Refining a minibinder against a CBS domain-containing protein

The target is a CBS domain-containing protein from Arhodomonas aquaeolei, and the binder is a helical miniprotein of 74 residues. Every structure and binding outcome here is computed, and none has been measured.

Target sequence, which may be one domain of the protein: MSVTAADIMTRRVFTLTGDDSVELARDLCQDHRVRHIPVVDQDHRLVGLVSDGDVLRSLSPFMHTAAERDRDRFTLRRPIHQIMTRAPETVTGAVDVRECARRMSAHGVGSLPVLDDEALVGILTWQDVLAAVADSRI

Starting design: DEEFEEEIREVLEALFINRDGTSFSEKMERIREFVREVLRRFRGRENDDERRELFRAIVILIELIDELEEEQEQ

Predicted complex (target, then binder):
């Protein structure tokens, strides 16, 4: 039997809504050591993905200028939907882990949101894949 | 980072099936030990170059595990 995304994914996923701030995304990434946060709507459907890299890129051009404080405050208040990836690569829970790893590699992404009937049910990370190997599940 | 790539290469070369008489169980344990070290070392902080190599190595590793399991069953 093949091991699937649902078998090894992280089920307790931090999420944001599109109206949440860049500041909240930054804080979640830093405080919980996560690099990607799914963005969901009111029905828990995936609408995007935001990464710590997305946050850094939104802040980076003005970090050390005289206008830094005002621009950082404005950028930190921006809603996530303005910086998120709207069509992230995803899998269903039934996709085997080998194909999941290939999609991570092919798309240069470290995580894949896992969907069931368009609803977010988890996230599969490269760390989850390696942990499964380390724990003899693969 | 050239040091990281060399570590991955050494692990993958050591996983060569039956070339040195190493048992399936020993090969799998070497894989698991290396994987535990990668998990400890990075903790989600890999740079873009390390990430690309890491993802490629993970695909190769999974394919090797599948191949080793198929040979064990024969």
């Amino acid at each position: 039997m093949s091991v699937t995304a649902a078998d090894i994914m992280t089920r307790r996923v931090f999420t944001l809504t599109g109206d949440d701030s860049v500041e909240l995304a930054r804080d979640l990434c830093q405080d919980h050591r996560v690099r990607h946060i799914p963005v969901v709507d009111q029905d828990h459907r995936l609408v995007g993905l935001v990464s710590d890299g997305d946050v850094l890129r939104s802040l980076s051009p003005f970090m050390h200028t005289a206008a830094e404080r005002d621009r950082d405050r404005f950028t930190l208040r921006r809603p996530i939907h303005q910086i998120m990836t709207r069509a992230p690569e995803t899998v269903t829970g039934a996709v085997d882990v080998r194909e999941c790893a290939r999609r991570m590699s092919a798309h240069g992404v470290g995580s894949l949101p896992v969907l069931d009937d368009e609803a977010l049910v988890g996230i599969l990370t490269w760390q989850d894949v390696l942990a499964a190997v380390a724990d003899s599940r693969i | 980072d050239e040091e990281f790539e060399e570590e991955i290469r050494e692990v993958l070369e050591a996983l060569f099936i039956n070339r040195d008489g190493t048992s399936f169980s020993e090969k799998m344990e070497r894989i698991r030990e290396f994987v535990r070290e990668v998990l400890r070392r990075f903790r989600g902080r890999e740079n873009d170059d390390e990430r690309r190599e890491l993802f490629r190595a993970i695909v190769i590793l999974i394919e090797l595990i599948d191949e080793l399991e198929e040979e064990q069953e024969q």

The starting design meets the target with its second and third helices. On helix 2, Val35, Val38 and Leu39 gather around target Leu130, while Arg32 hydrogen-bonds to target Ser136 and Arg36 to the backbone of target Ala134. Phe42, in the connecting loop, joins Leu54, Phe55 and Ile58 of helix 3 against target Trp126. Farther along helix 3, Val59 and Ile62 lie on the target helix bearing Arg98, Ala101 and Arg102, and the binder's Asp66 forms a salt bridge with that Arg98.

Each new design is made from the best one so far, called the working design, and is compared with it. All substitutions are in the binder.

Design 1. V59Y makes the design more likely to bind, by the model. On helix 3, the tyrosine touches target Ala101 and Arg102, just as valine does. Elsewhere, binder Ile62 gains a contact with target Val129, and binder Phe55 loses one with target Ser105. Since its partners are unchanged, the ring may simply cover the same surface more fully. V59Y is carried forward.

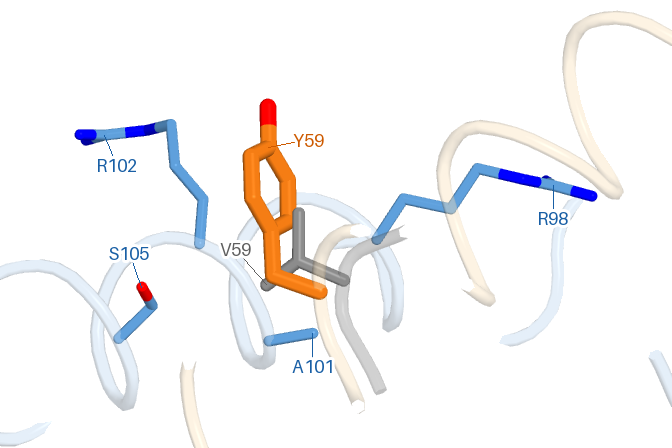
V59Y beside target Arg98, Ala101, Arg102 and Ser105, with the old side chain in gray, the new one in orange and target residues in blue. Throughout, dashed lines are the polar contacts of just the one model drawn; the text goes by what most predictions agree on, which may be fewer bonds.

Design 2. With L39M and F55R, predicted affinity falls sharply. On helix 2, methionine keeps leucine's contacts with target Leu130 and Ala131 but misses Gln127. On helix 3, arginine still reaches target Gly108, Val109 and Trp126 but loses Gly110. The binder's Val38 and Phe42 also lose their hydrophobic contacts. A charge in place of a nonpolar ring is a plausible cause, though either substitution could be responsible. Neither is kept.

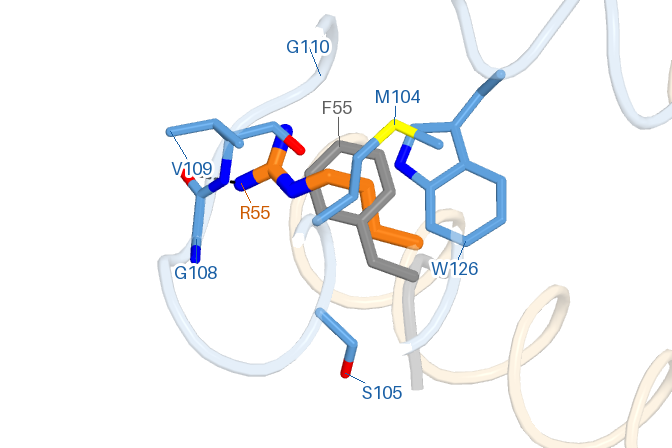
F55R with target Trp126 and the loop from Gly108 to Gly110.

Design 3. V35A and F42I together are predicted to stabilize the complex. Alanine keeps valine's contacts with target Leu130, Val133 and Ala134, and isoleucine takes over from phenylalanine against target Trp126. The gains appear elsewhere: binder Arg43 makes a backbone hydrogen bond to target Arg35, and the binder's Ile58 and Ile62 reach target Val129 and Ile138, respectively. Smaller side chains may let the binder settle closer, but the two effects cannot be separated. Both substitutions enter the working design.

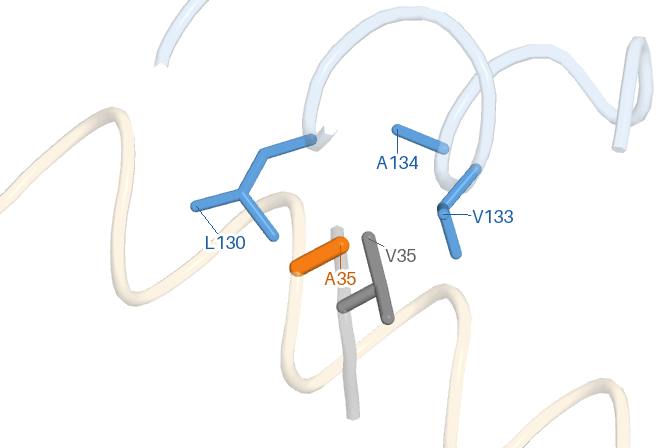
V35A with target Leu130, Val133 and Ala134.

Design 4. When F55E is paired with I58A, the modelled interaction gets weaker. Glutamate touches target Trp126 but leaves the target loop from Gly108 to Gly110, and alanine falls short of target Val129. The binder shifts, taking its Ile42 off target Trp126 and bringing its Arg51 near the like charge of target Arg35. Both substitutions remove hydrophobic surface from helix 3, which probably loosens its fit. The pair is dropped.

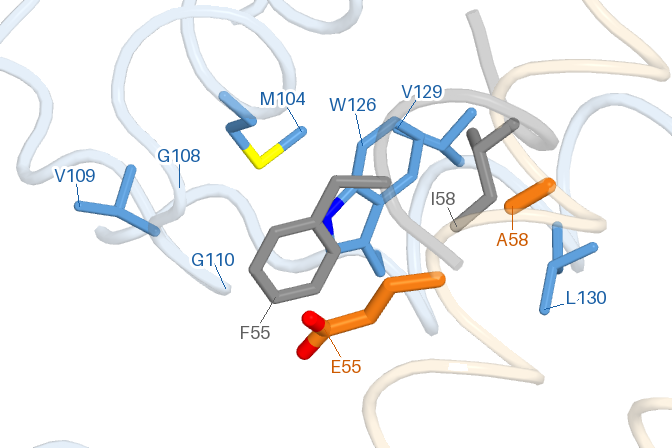
F55E and I58A with target Gly108, Val109, Gly110, Trp126, Val129 and Leu130.

Design 5. L39K leaves the design far less likely to bind, by the model. Lysine still lies along target Leu130 and Ala131 but loses Gln127, and the hydrogen bond from binder Arg43 disappears. A new salt bridge between binder Glu46 and target Arg35 does not compensate. The stem of lysine can imitate part of a leucine, but its charged tip is probably costly at this largely nonpolar site. The binder keeps Leu39.

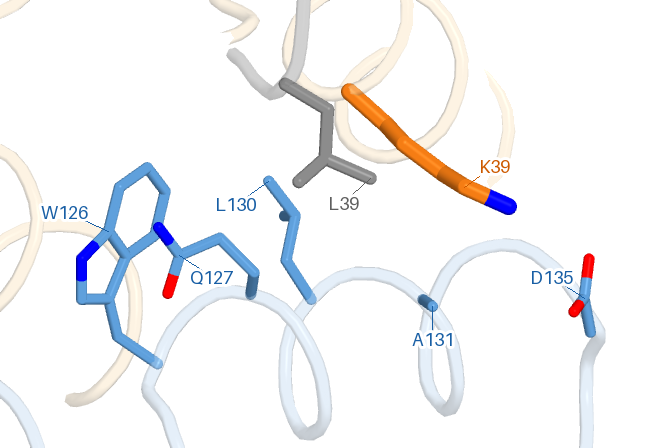
L39K with target Trp126, Gln127, Leu130, Ala131 and Asp135.

Design 6. After F55Y and E69D, predicted affinity is about the same. Tyrosine reproduces phenylalanine's contacts with target Gly108, Val109, Gly110 and Trp126, suggesting that either aromatic ring suits the site. Near the end of helix 3, the shorter aspartate gives up a marginal contact with target Ile138. The binder also loses its Arg43 hydrogen bond and a salt bridge from its Glu63 to target Arg98, with little apparent net cost. The working design is unchanged.

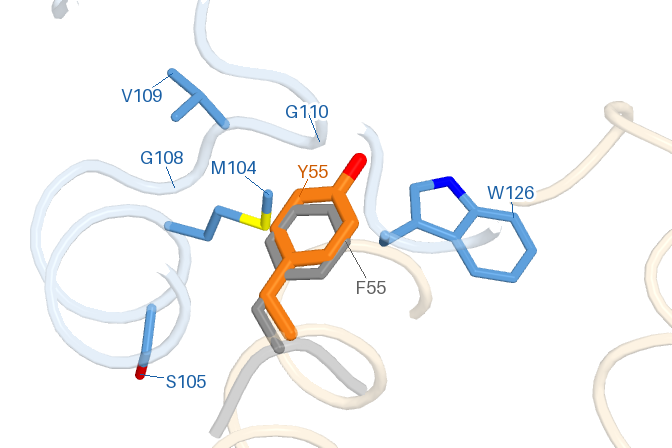
F55Y with target Met104, Ser105, Gly108, Val109, Gly110 and Trp126.

Design 7. I58N is predicted to destabilize the complex severely. Isoleucine sits among target Trp126, Val129 and Leu130. Asparagine keeps only the Val129 packing, although it adds a hydrogen bond to the backbone of target Trp126. That bond probably cannot repay the lost hydrophobic contact and the cost of removing water from an amide. The substitution is discarded.

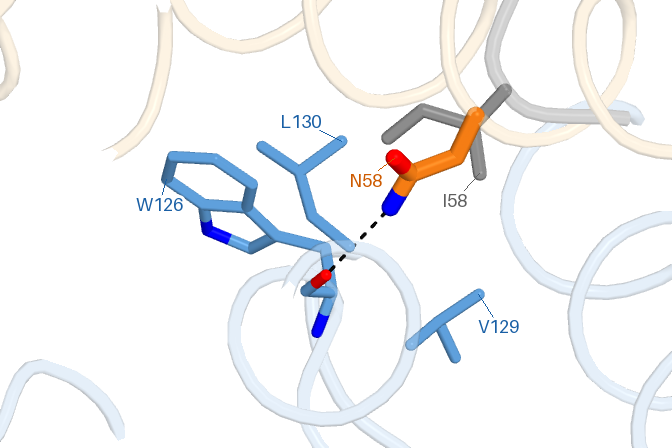
I58N with target Trp126, Val129 and Leu130.

Design 8. With A35L, the design is much less likely to bind, by the model. Alanine fits against target Leu130, Val133 and Ala134, whereas the leucine variant cannot be placed reliably on the target, so it offers no contacts to compare. As both valine and alanine are accommodated here, the likely explanation is a tight space that leucine overfills. The binder retains Ala35.

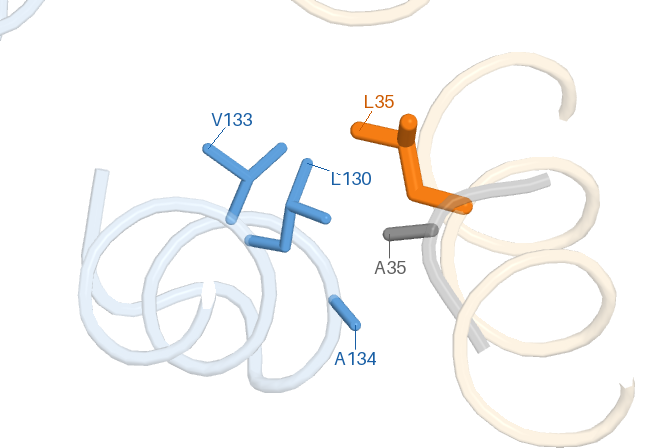
A35L with target Leu130, Val133 and Ala134.

Design 9. E69M leaves the modelled interaction about as strong as before. Glutamate and methionine both merely graze target Ile138. This end of helix 3 seems too peripheral for a change from charged to hydrophobic to matter, and the substitution is not adopted.

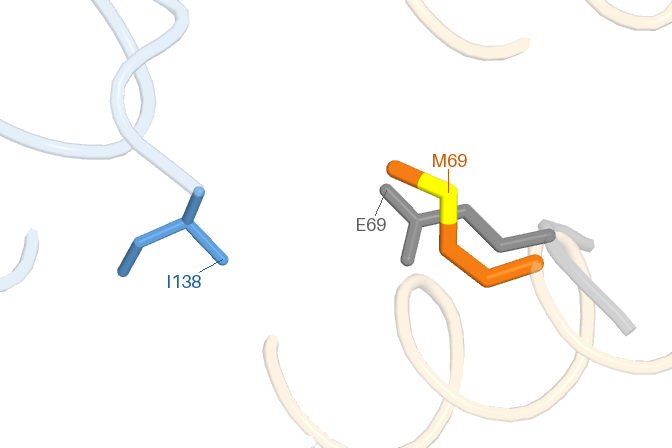
E69M with target Ile138.

Design 10. For D66T, predicted affinity holds roughly steady. In the working design, this helix 3 aspartate makes only slight contact with target Arg98. Threonine brushes the same residue, along with target Met1. The negative charge appears dispensable, but replacing it brings no clear gain, so the binder keeps Asp66.

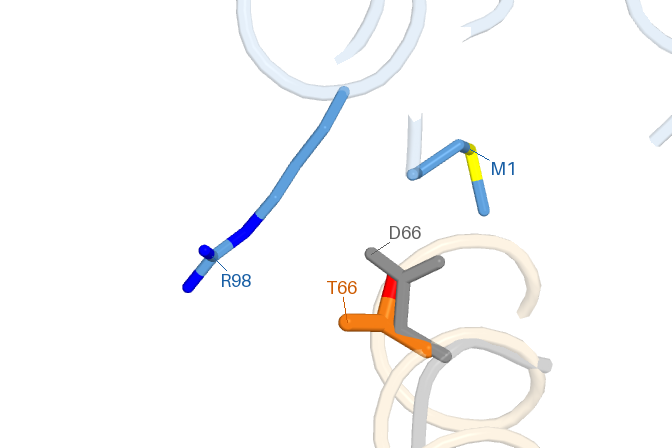
D66T with target Met1 and Arg98.

Design 11. R32Y and R36K bring a steep fall in predicted affinity. Before the change, binder Arg32 hydrogen-bonds to target Ser136 and to the backbone of target Val133 and Ile138, while binder Arg36 bonds to the backbone of target Ala134. Afterwards, the model finds no dependable arrangement of the complex. Arginine can donate several hydrogen bonds at once, which may suit the exposed carbonyls where this target helix ends. Which substitution matters more is unknown, and both are dropped.

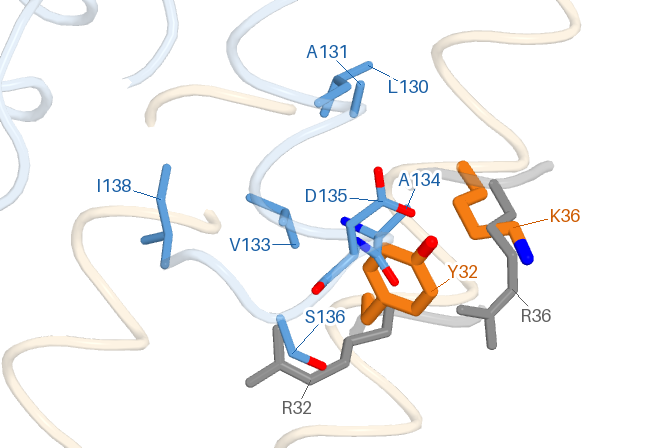
R32Y and R36K, laid onto the earlier design's pose, with target Val133, Ala134, Ser136 and Ile138.

Design 12. With L61F, the modelled interaction gets much weaker. On helix 3, leucine only skims target Leu130 and Val133, while phenylalanine rests more fully on Leu130. However, the binder's Tyr59 and Glu63 lose their packing against target Ala101 and Arg98, respectively, and its Arg43 hydrogen bond goes too. The larger ring may act as a wedge, gaining one contact while disturbing others. The binder keeps Leu61.

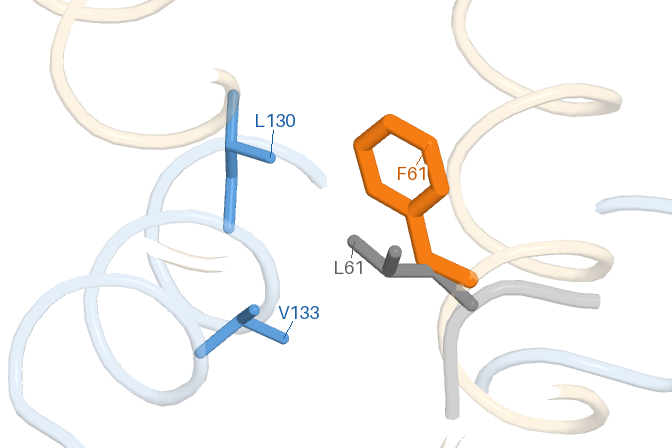
L61F with target Leu130 and Val133.

Design 13. A35W combined with F55E is predicted to destabilize the complex greatly. The original alanine fits against target Leu130, Val133 and Ala134, and the phenylalanine spans target Trp126 and the neighbouring loop. The variant has no trustworthy placement. Crowding at the first site and loss of the ring at the second could each contribute, and neither substitution is kept.

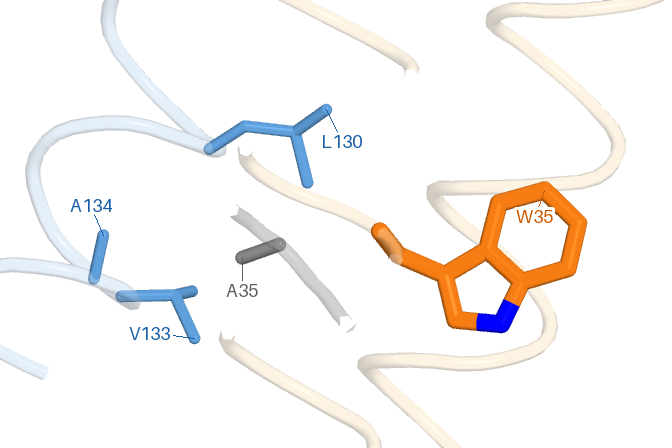
A35W, laid onto the earlier design's pose, with target Leu130, Val133 and Ala134.

Design 14. With I62L, predicted affinity rises. Leucine keeps isoleucine's contacts with target Val129 and Ile138 and trades target Arg98 for Val97. Along the same helix, binder Phe55 gains target Met104 and binder Arg56 hydrogen-bonds to target Ser105, although binder Glu63 loses its salt bridge. The two side chains are equal in size, so leucine's different branching probably fits this hydrophobic patch better. I62L joins the working design.

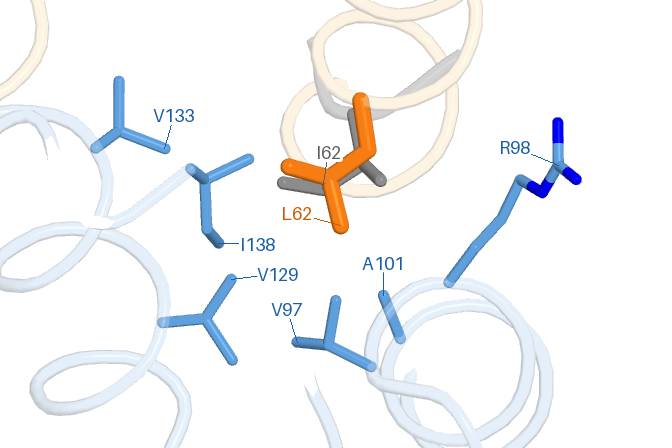
I62L with target Val97, Arg98, Val129 and Ile138.

Design 15. D48E leaves the design about as likely to bind, by the model. Neither acid makes lasting contact with the target from this spot early in helix 3, and the charge is conserved, so the interface probably feels little difference. The substitution is not carried forward.

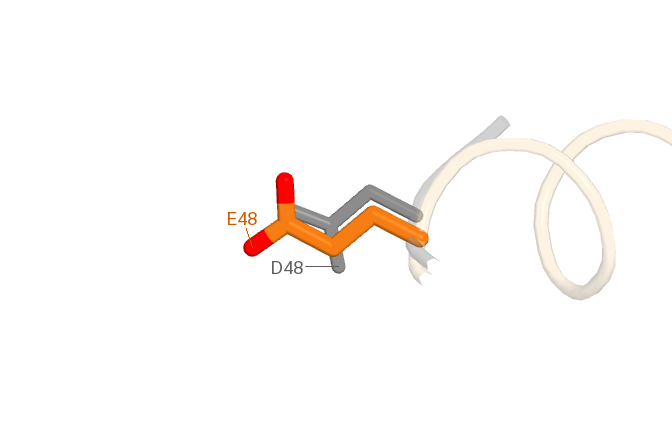
D48E, with no target residue close enough to be drawn.

Design 16. F55E on its own makes the modelled interaction far weaker. Phenylalanine touches target Met104, Ser105, Gly108, Val109, Gly110 and Trp126, of which glutamate retains only Trp126. The binder shifts, pulling its Ile42 and Leu54 off that tryptophan and moving its Arg51 toward target Arg35. This isolates a substitution previously seen only in pairs, and it suggests that the ring holds the surrounding hydrophobic cluster in place. The binder retains Phe55.

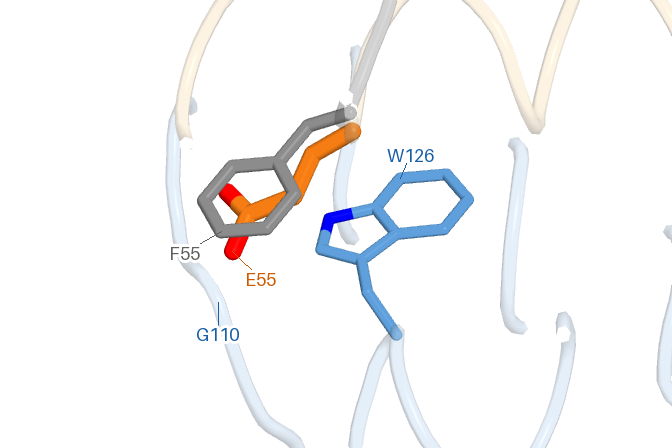
F55E, with the old binder laid onto the new pose, beside target Gly110 and Trp126.

Design 17. R51L is predicted to destabilize the complex. On helix 3, arginine lightly touches target Gly108 and Gly110, whereas leucine makes no persistent contact. The hydrogen bonds from the binder's Arg43 and Arg56 also vanish. Such faint direct contacts hardly explain the result, so the effect may be indirect. The substitution is set aside.

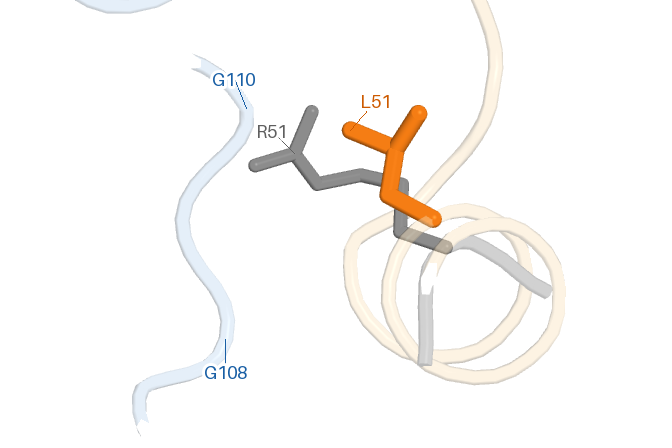
R51L with target Gly108 and Gly110.

Design 18. After R56E, predicted affinity falls. Arginine hydrogen-bonds to target Ser105 from helix 3, while the shorter glutamate scarcely reaches it. Binder Ala35 also loses target Leu130, and binder Arg43 loses its hydrogen bond. The missing bond to the serine is a likely cause, though the reversed charge may contribute. The binder keeps Arg56.

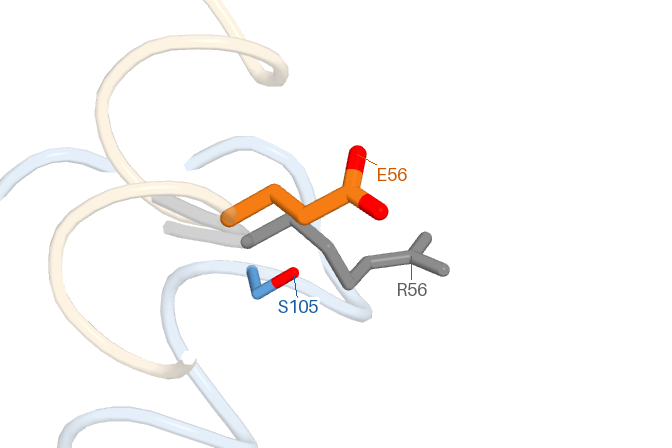
R56E with target Ser105.

The best design overall is design 14, which carries V35A, F42I, V59Y and I62L. By the model, it is far more likely to bind than the starting design, and its interface is predicted with confidence.

Final design: DEEFEEEIREVLEALFINRDGTSFSEKMERIREFAREVLRRIRGRENDDERRELFRAIYILLELIDELEEEQEQ

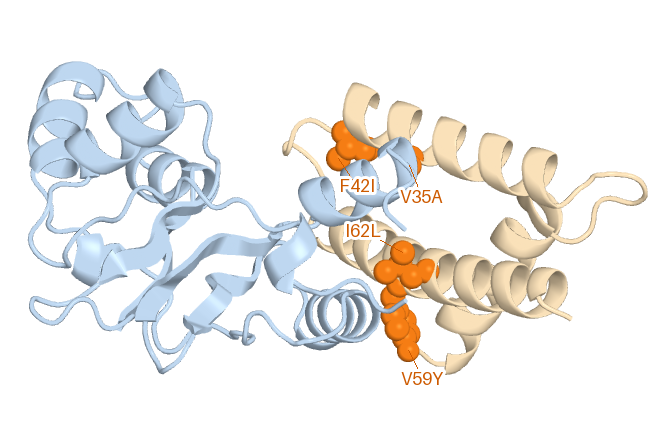
The whole final complex, with the target in pale blue, the binder in pale orange and the side chains that differ from the start as orange spheres.

Against this target, the predictions favor a closely fitted hydrophobic face covering target Trp126, Val129, Leu130 and Val133. On the binder, that means an aromatic ring at position 55 (phenylalanine, with tyrosine apparently tolerated), isoleucine at 58 and leucine at 39. Tyrosine is preferred to valine at 59, and leucine to isoleucine at 62. A small side chain suits position 35, where alanine does well in combination with isoleucine at 42.

Around that face, the predictions favor keeping the binder's arginines: the pair at 32 and 36 for the end of the target's last helix, Arg56 for target Ser105, and Arg51 for less clear reasons. Binder positions 48, 66 and 69 respond little to the substitutions tried. The changes to avoid are charge at 39 or 55, a polar side chain at 58, and added bulk at 35 or 61, even when the new residue gains a contact of its own.